Designing a nanobody against TsaB

The target is bacterial TsaB, the dimerization subunit of the tRNA threonylcarbamoyltransferase complex: MNFISIDAVTEKSNISLFINNKCVSEYNDCKNSSHLPAAIKLCMQKNNLNLKELDYIAVTIGPGSYTGIRVGLSISQGIAYSLSIPIVPINTMDFLFCSSALIGDEDKIIGFPSYGNKLIYFSVINGVRSENKVVDVKLLKDKRIYGAHLDRFDKVINYKEIDISSKLIGIYSIENYSELSTNEMSKVAPVYLDLYGVQIND

The starting binder is a nanobody, numbered sequentially along its chain: EVKLVESGGGLVQPGGSLRLSCAASGSTDDINVMGWYRQTPGKQRDLVADIKLFGLRTYGDSVKGRFTISRDNTKNTVYLQMNSLKPEDTAVYYCYGKELDGSEYWGQGTQVTVSS

This is the structural model for those sequences.
Amino acid sequence: MNFISIDAVTEKSNISLFINNKCVSEYNDCKNSSHLPAAIKLCMQKNNLNLKELDYIAVTIGPGSYTGIRVGLSISQGIAYSLSIPIVPINTMDFLFCSSALIGDEDKIIGFPSYGNKLIYFSVINGVRSENKVVDVKLLKDKRIYGAHLDRFDKVINYKEIDISSKLIGIYSIENYSELSTNEMSKVAPVYLDLYGVQIND
Amino acid sequence: EVKLVESGGGLVQPGGSLRLSCAASGSTDDINVMGWYRQTPGKQRDLVADIKLFGLRTYGDSVKGRFTISRDNTKNTVYLQMNSLKPEDTAVYYCYGKELDGSEYWGQGTQVTVSS
Repeated sequence: MNFISIDAVTEKSNISLFINNKCVSEYNDCKNSSHLPAAIKLCMQKNNLNLKELDYIAVTIGPGSYTGIRVGLSISQGIAYSLSIPIVPINTMDFLFCSSALIGDEDKIIGFPSYGNKLIYFSVINGVRSENKVVDVKLLKDKRIYGAHLDRFDKVINYKEIDISSKLIGIYSIENYSELSTNEMSKVAPVYLDLYGVQIND
Repeated sequence: EVKLVESGGGLVQPGGSLRLSCAASGSTDDINVMGWYRQTPGKQRDLVADIKLFGLRTYGDSVKGRFTISRDNTKNTVYLQMNSLKPEDTAVYYCYGKELDGSEYWGQGTQVTVSS
């Protein structure tokens, strides 16, 4: 399949172009919504691919940057609607869980930044994922936390990075296409961080 | 070029366990599936188990619940934990790798023998 994958987890969006399920181009410098459509067009022109040849669009839907997630999803929905192709919406925490299985079988804590000094996390114990929790990072002091974009907490936790990229999001979309792909764009919504703090079961 | 090297085969009694390992080296960046096939003389290779980059596992019906596949991307290595081994599990076990473009790679095979 030919597709675009969009990593919009942060304010800086990244895209990859896949032709016949192989990543042929990456663009890592998309800083705002006006640049993302131009970056897509450039990647496709550089590889001599017409927009009509796209089979789907993969996009992260969160949790993540409020602006990044909204812009990435809106652009994906607009292109997919105009081409009558599906989207593959990708949950950031589900991606991190699946990625964490590849770094060993040990029990783990998987985290992602929330607002302020908080993070969202879950545990993987005997391969079983817990519910998501949102806590102040100080409650996880000196614990080993695997995850992404936790750099600002390096002084408090023992941070171990899990890679997120538009290339990896694209590969994830290939593996999960049958389960995640949808033509019902209006039913796809961003996954926002809970603004009321610890609303998830402790 | 990708090279796959198996280890961990051998002789074991019925009900016993073995752990196979397969290390990938070379141009491994595009390999998204790793796994195991097995072959008895005069038969085709049968899927034992595979694992995709993000942890999706497939098992052959005859090994489901007894065998567990796992993958360590930091070592480019796939493992097959084989429990409750039966004489019917006796075969040459081949590591395989597959790229997104469909290119396939095979190891040399390791013998597993289950007998009293």

All structures here are computed rather than measured, so read every effect on binding as a prediction.

1. Q: Binder F54, in CDR2, lies against target F95, S99, L168, I171, Y172 and E175. How does F54M change binding?
A: It is predicted to boost binding, and this design becomes the running best. M54 keeps these contacts except S99, along with a backbone hydrogen bond to E175. Binder R19 gains a salt bridge to target D105, and binder I51 and R57 reach target A101, while binder L53 leaves target L102. A flexible side chain may let the loop settle more comfortably on this largely hydrophobic patch.

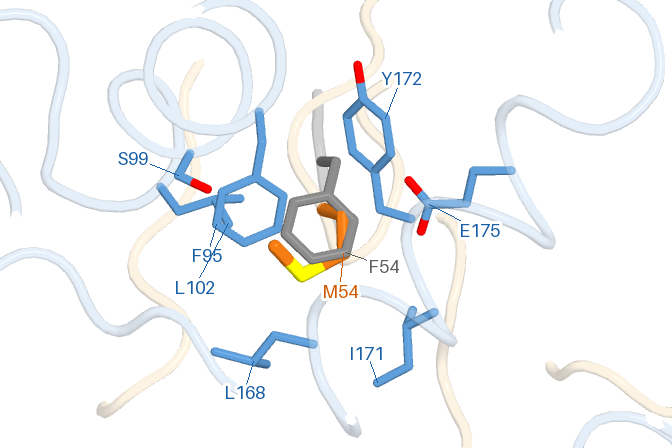
F54M near target F95, I171 and Y172, with the old side chain gray, the new one orange and target residues blue. Only one of the repeated predictions is pictured each time, with dashes for its possible hydrogen bonds; the text follows the consensus of the predictions, so the two can differ.

2. Q: In CDR2, M54 occupies that patch, G55 grazes target C98, A101, L102 and E175, and R57 rests on target A101. What do M54F, G55I and R57H together mean for target engagement?
A: Engagement is predicted to be much weaker, and no reliable pose emerges. The starting design accommodates F54, so suspicion falls on the other mutations, though neither is isolated.

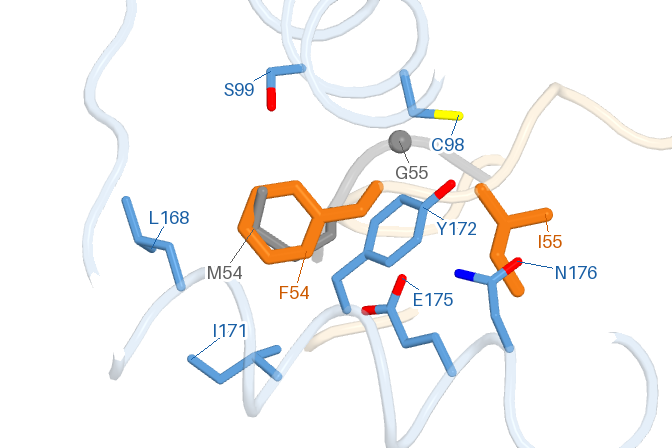
M54F and G55I near target C98, I171, Y172 and E175.

3. Q: Binder D30, in CDR1, brushes target K22, while G55 and R57 sit by target A101. How would D30E, G55E and R57T change the interaction?
A: They would weaken it greatly in the model, which cannot place the binder with confidence. As in design 2, positions 55 and 57 both change, so the cause remains ambiguous.

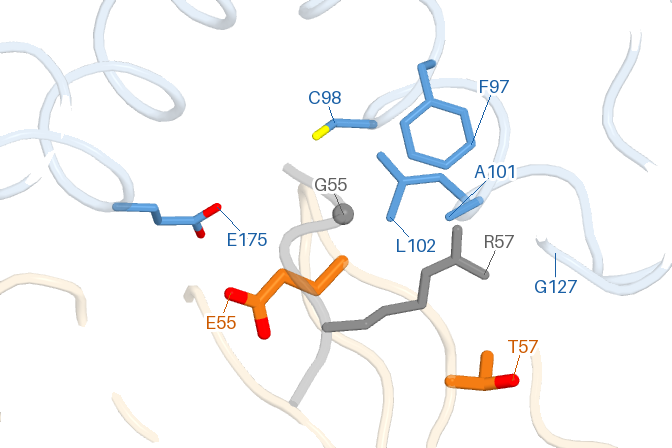
G55E and R57T near target C98, A101, L102 and E175.

4. Q: Binder M54 touches target F95, L168, I171, Y172 and E175. What does M54R do to binding?
A: It erodes predicted binding. R54 keeps those contacts and adds a hydrogen bond to target S99, but binder L53 loses target I171. The new bond may not repay the cost of putting a charge among hydrophobic residues.

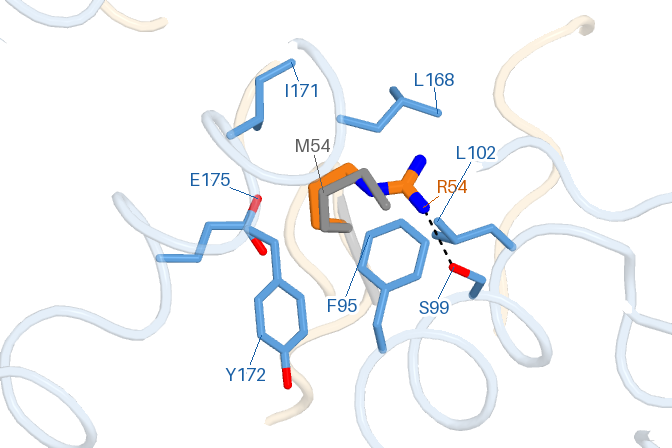
M54R near target F95, S99, I171 and Y172.

5. Q: Binder L56, in CDR2, leans on target E175. What is the consequence of L56K for engagement?
A: Stronger engagement is expected, and the mutation joins the running best. K56 still touches E175, now hydrogen bonds to its backbone, and forms a salt bridge with target E179. This acidic edge probably suits a hydrogen-bond donor better than leucine.

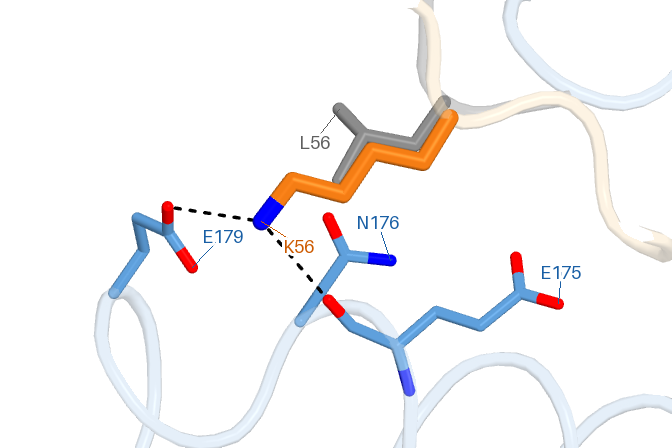
L56K near target E175, N176 and E179.

6. Q: The backbone of binder L53 bonds to target E175, M54 covers the hydrophobic patch, now including target L102, and G55 makes only glancing contacts. How would L53V, M54W and G55W change the interaction?
A: The computed interaction is far weaker, with no dependable pose. Adjacent tryptophans may be too bulky here, but the mutations cannot be judged separately.

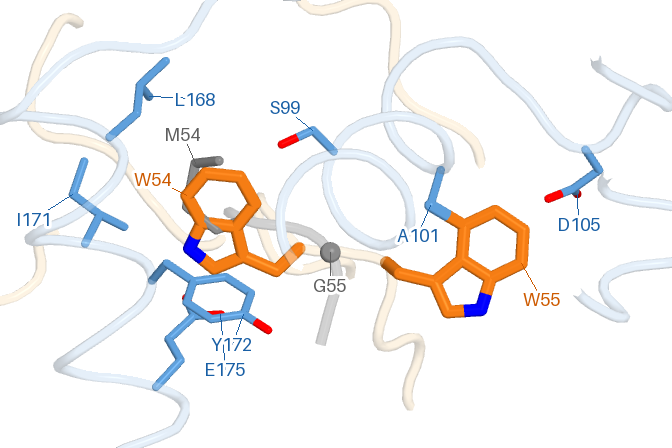
M54W and G55W near target S99, I171, Y172 and E175.

7. Q: With K56 in place, binder M54 contacts target F95, L102, L168, I171, Y172 and E175. How does M54R affect binding in this setting?
A: Predicted binding stays about the same, so the running best keeps M54. R54 again bonds to target S99, but gives up L102. Binder R57 gains target F97 and binder N73 pairs its backbone with target L102, while binder S70 leaves target G104. These gains may offset the penalty seen in design 4. Arginine helps in neither setting.

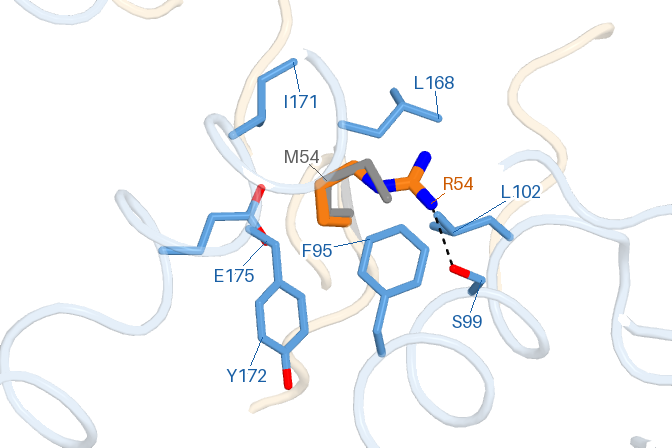
M54R near target S99, L102, I171 and Y172.

8. Q: In CDR2, I51 rests on target A101, G55 skims the surface, and K56 engages target E175 and E179. What follows for engagement from I51A, G55D and K56H?
A: Engagement is predicted to fall sharply, and the model finds no convincing pose. Lost packing, a lost salt bridge or an acid near E175 could each contribute. Every design that has lost its pose so far replaces G55.

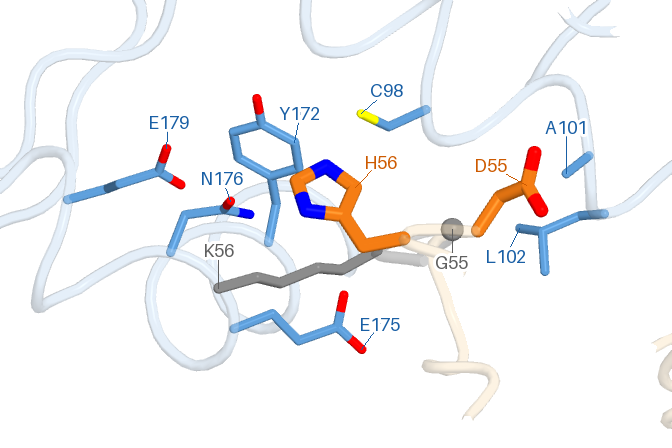
K56H and G55D near target C98, E175, N176 and E179.

9. Q: Binder L53 offers target E175 a backbone hydrogen bond, K56 engages target E175 and E179, and R57 touches target A101. How would L53A, K56T and R57M change the interaction?
A: They would strengthen it, according to the model, and all three enter the running best. A53 keeps the backbone bond. T56 trades the salt bridge for hydrogen bonds to target E175 and N176, and M57 lies against target F97 as well as A101. Binder N73 gains a backbone bond to target L102, while the contacts of binder M54 with L102 and binder S70 with target G104 disappear. Methionine plausibly suits its nonpolar neighbors, but the credit belongs to the set.

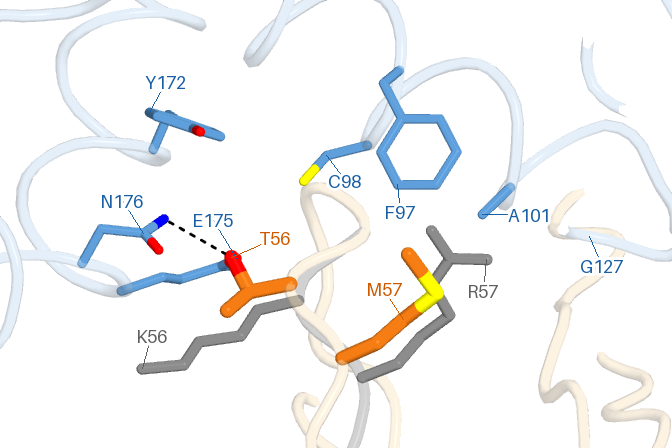
K56T and R57M near target F97, A101, E175 and N176.

10. Q: Binder T56 hydrogen bonds to target E175 and N176. How does T56K change binding?
A: It leaves predicted binding much as it is, and T56 stays. K56 restores the salt bridge to target E179 but lacks threonine's hydrogen bonds, and binder M54 no longer rests on E175. The two polar options seem comparable, which suggests that the gain in design 9 comes mainly from L53A, R57M or both.

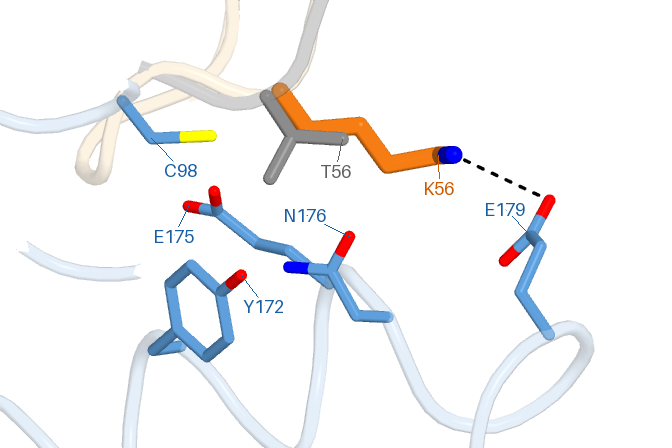
T56K near target E175, N176 and E179.

11. Q: Binder G55 only just reaches target C98, L102 and E175. What does G55W alone mean for engagement?
A: Much weaker engagement is predicted, with no trustworthy pose. This single mutation is enough to undo the modeled complex. Glycine may allow a close approach, or a backbone turn, that tryptophan cannot.

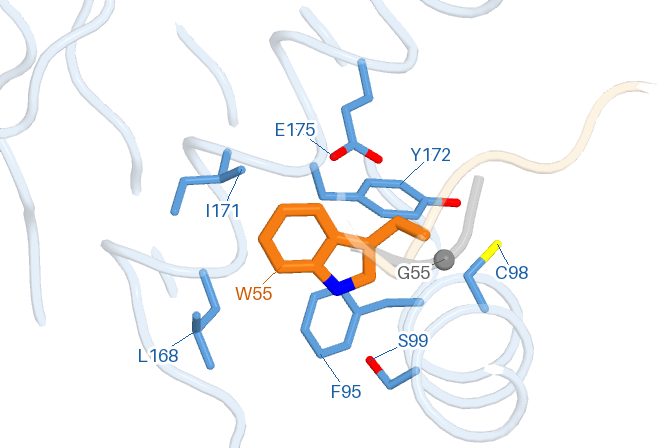
G55W laid onto the running best's pose, near target C98, I171, Y172 and E175.

12. Q: Binder M57 lies against target F97 and A101. How would M57E change the interaction?
A: It would weaken the modeled interaction. E57 loses F97 and hardly reaches A101, and binder T68 loses a hydrogen bond to the backbone of target N126. A carboxylate is probably a poor substitute for methionine on this nonpolar surface.

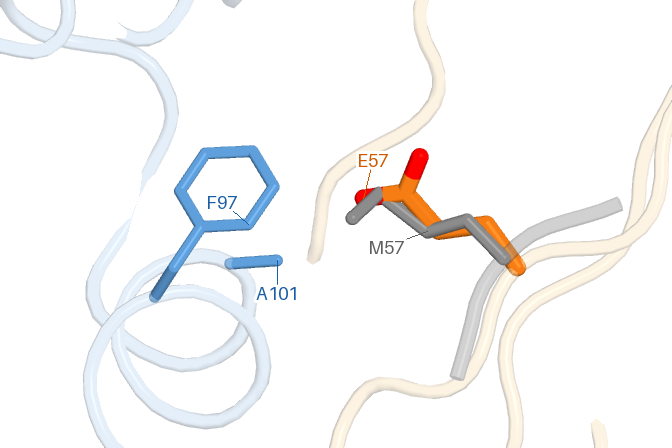
M57E near target F97 and A101.

13. Q: Binder N32, in CDR1, grazes target E175, I51 rests on target A101, and T56 bonds to target E175 and N176. What do N32D, I51V and T56S do to binding?
A: Predicted binding is about level, and the running best stands. The pose shifts: D32 sits against the like-charged E175, while V51 and S56 merely brush target L102 and C98, respectively. The R19 salt bridge, M57's contact with target F97 and the T68 hydrogen bond all go. In exchange, binder D30 touches target K22, binder E99 forms a salt bridge with it, and M54 pairs its backbone with target S99. Gains and losses appear to cancel.

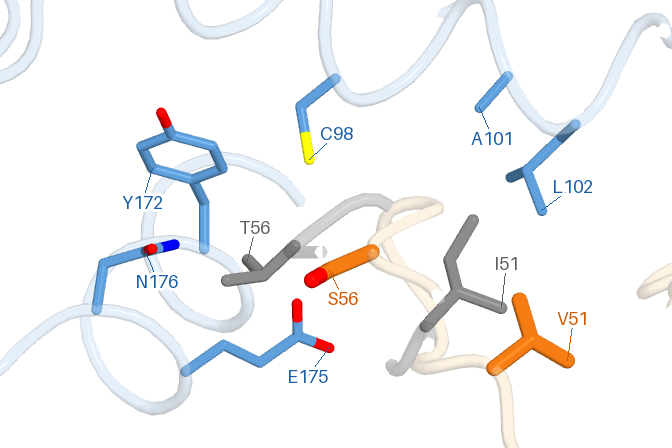
T56S and I51V near target C98, A101, L102 and E175.

14. Q: Binder G55 sits lightly beside target C98, L102 and E175. What is the consequence of G55F for engagement?
A: Engagement is expected to be far weaker, and again no credible pose appears. Together with design 11, this suggests that glycine's sparse contacts do not signal spare room.

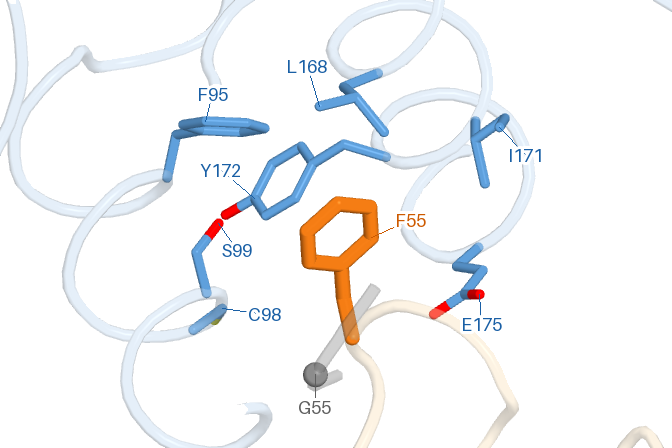
G55F near target C98, I171, Y172 and E175.

15. Q: Binder I51 contacts target A101. How would I51L change the interaction?
A: The model shows little change, so I51 is retained. L51 rests on target L102 instead, apparently swapping one hydrophobic contact for an equivalent one.

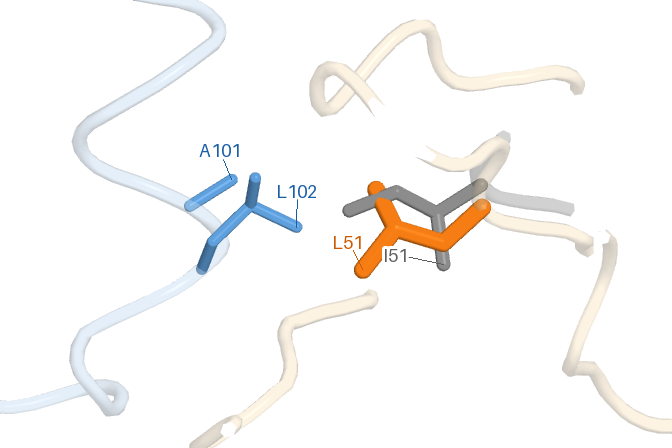
I51L near target A101 and L102.

16. Q: Binder M54 touches target F95, L168, I171, Y172 and E175. How does M54A change binding?
A: It boosts predicted binding, and this design becomes the running best. A54 keeps I171, Y172 and the backbone bond to E175, but no longer reaches F95 or L168. The contacts do not explain the gain. Perhaps a small side chain lets the loop seat with less strain, which would also fit methionine's advantage over phenylalanine.

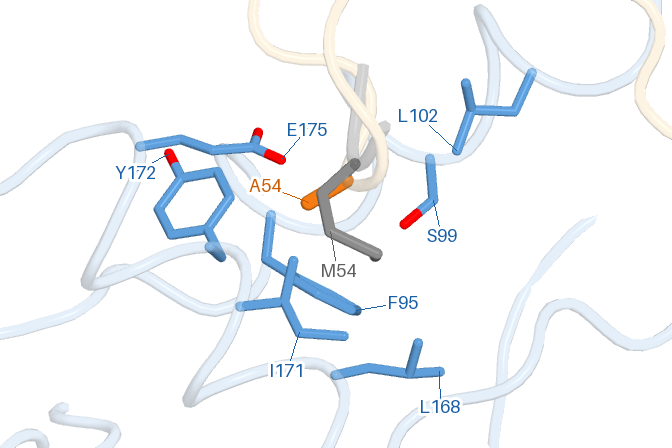
M54A near target F95, L168, I171 and Y172.

Design 16 is the best overall. It carries L53A, F54A, L56T and R57M, has a confidently modeled interface, and is predicted to bind far better than the start.

Its sequence is: EVKLVESGGGLVQPGGSLRLSCAASGSTDDINVMGWYRQTPGKQRDLVADIKAAGTMTYGDSVKGRFTISRDNTKNTVYLQMNSLKPEDTAVYYCYGKELDGSEYWGQGTQVTVSS

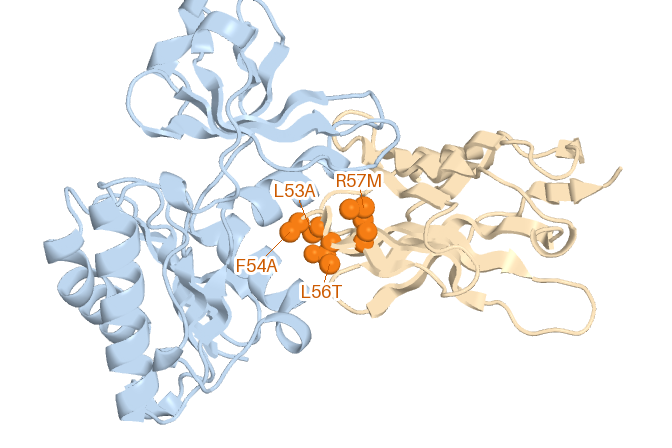
The final complex, with the target pale blue, the binder pale orange and side chains that differ from the start as orange spheres.

The predictions favor a compact CDR2 held against the target's helices. The backbones of binder positions 53 and 54 bond to target E175, which binder K52 also touches. Alanine suffices at 53 and does best of the residues tried at 54, beside target I171 and Y172. Position 56 favors a polar donor: threonine for target E175 and N176, or lysine for E179. Hydrophobic side chains suit 57, with methionine on target F97 and A101, and 51, with isoleucine or leucine by target A101 and L102.

The framework, never mutated here, supplies the rest. Binder R19 forms a salt bridge with target D105, which binder S70 also touches, and binder R71 and N73 make backbone hydrogen bonds along target A101 to G104.

The predictions argue against glutamate at 57, against phenylalanine or arginine at 54, and above all against replacing G55. Every design that changes this glycine loses its pose, although only tryptophan and phenylalanine are tested alone.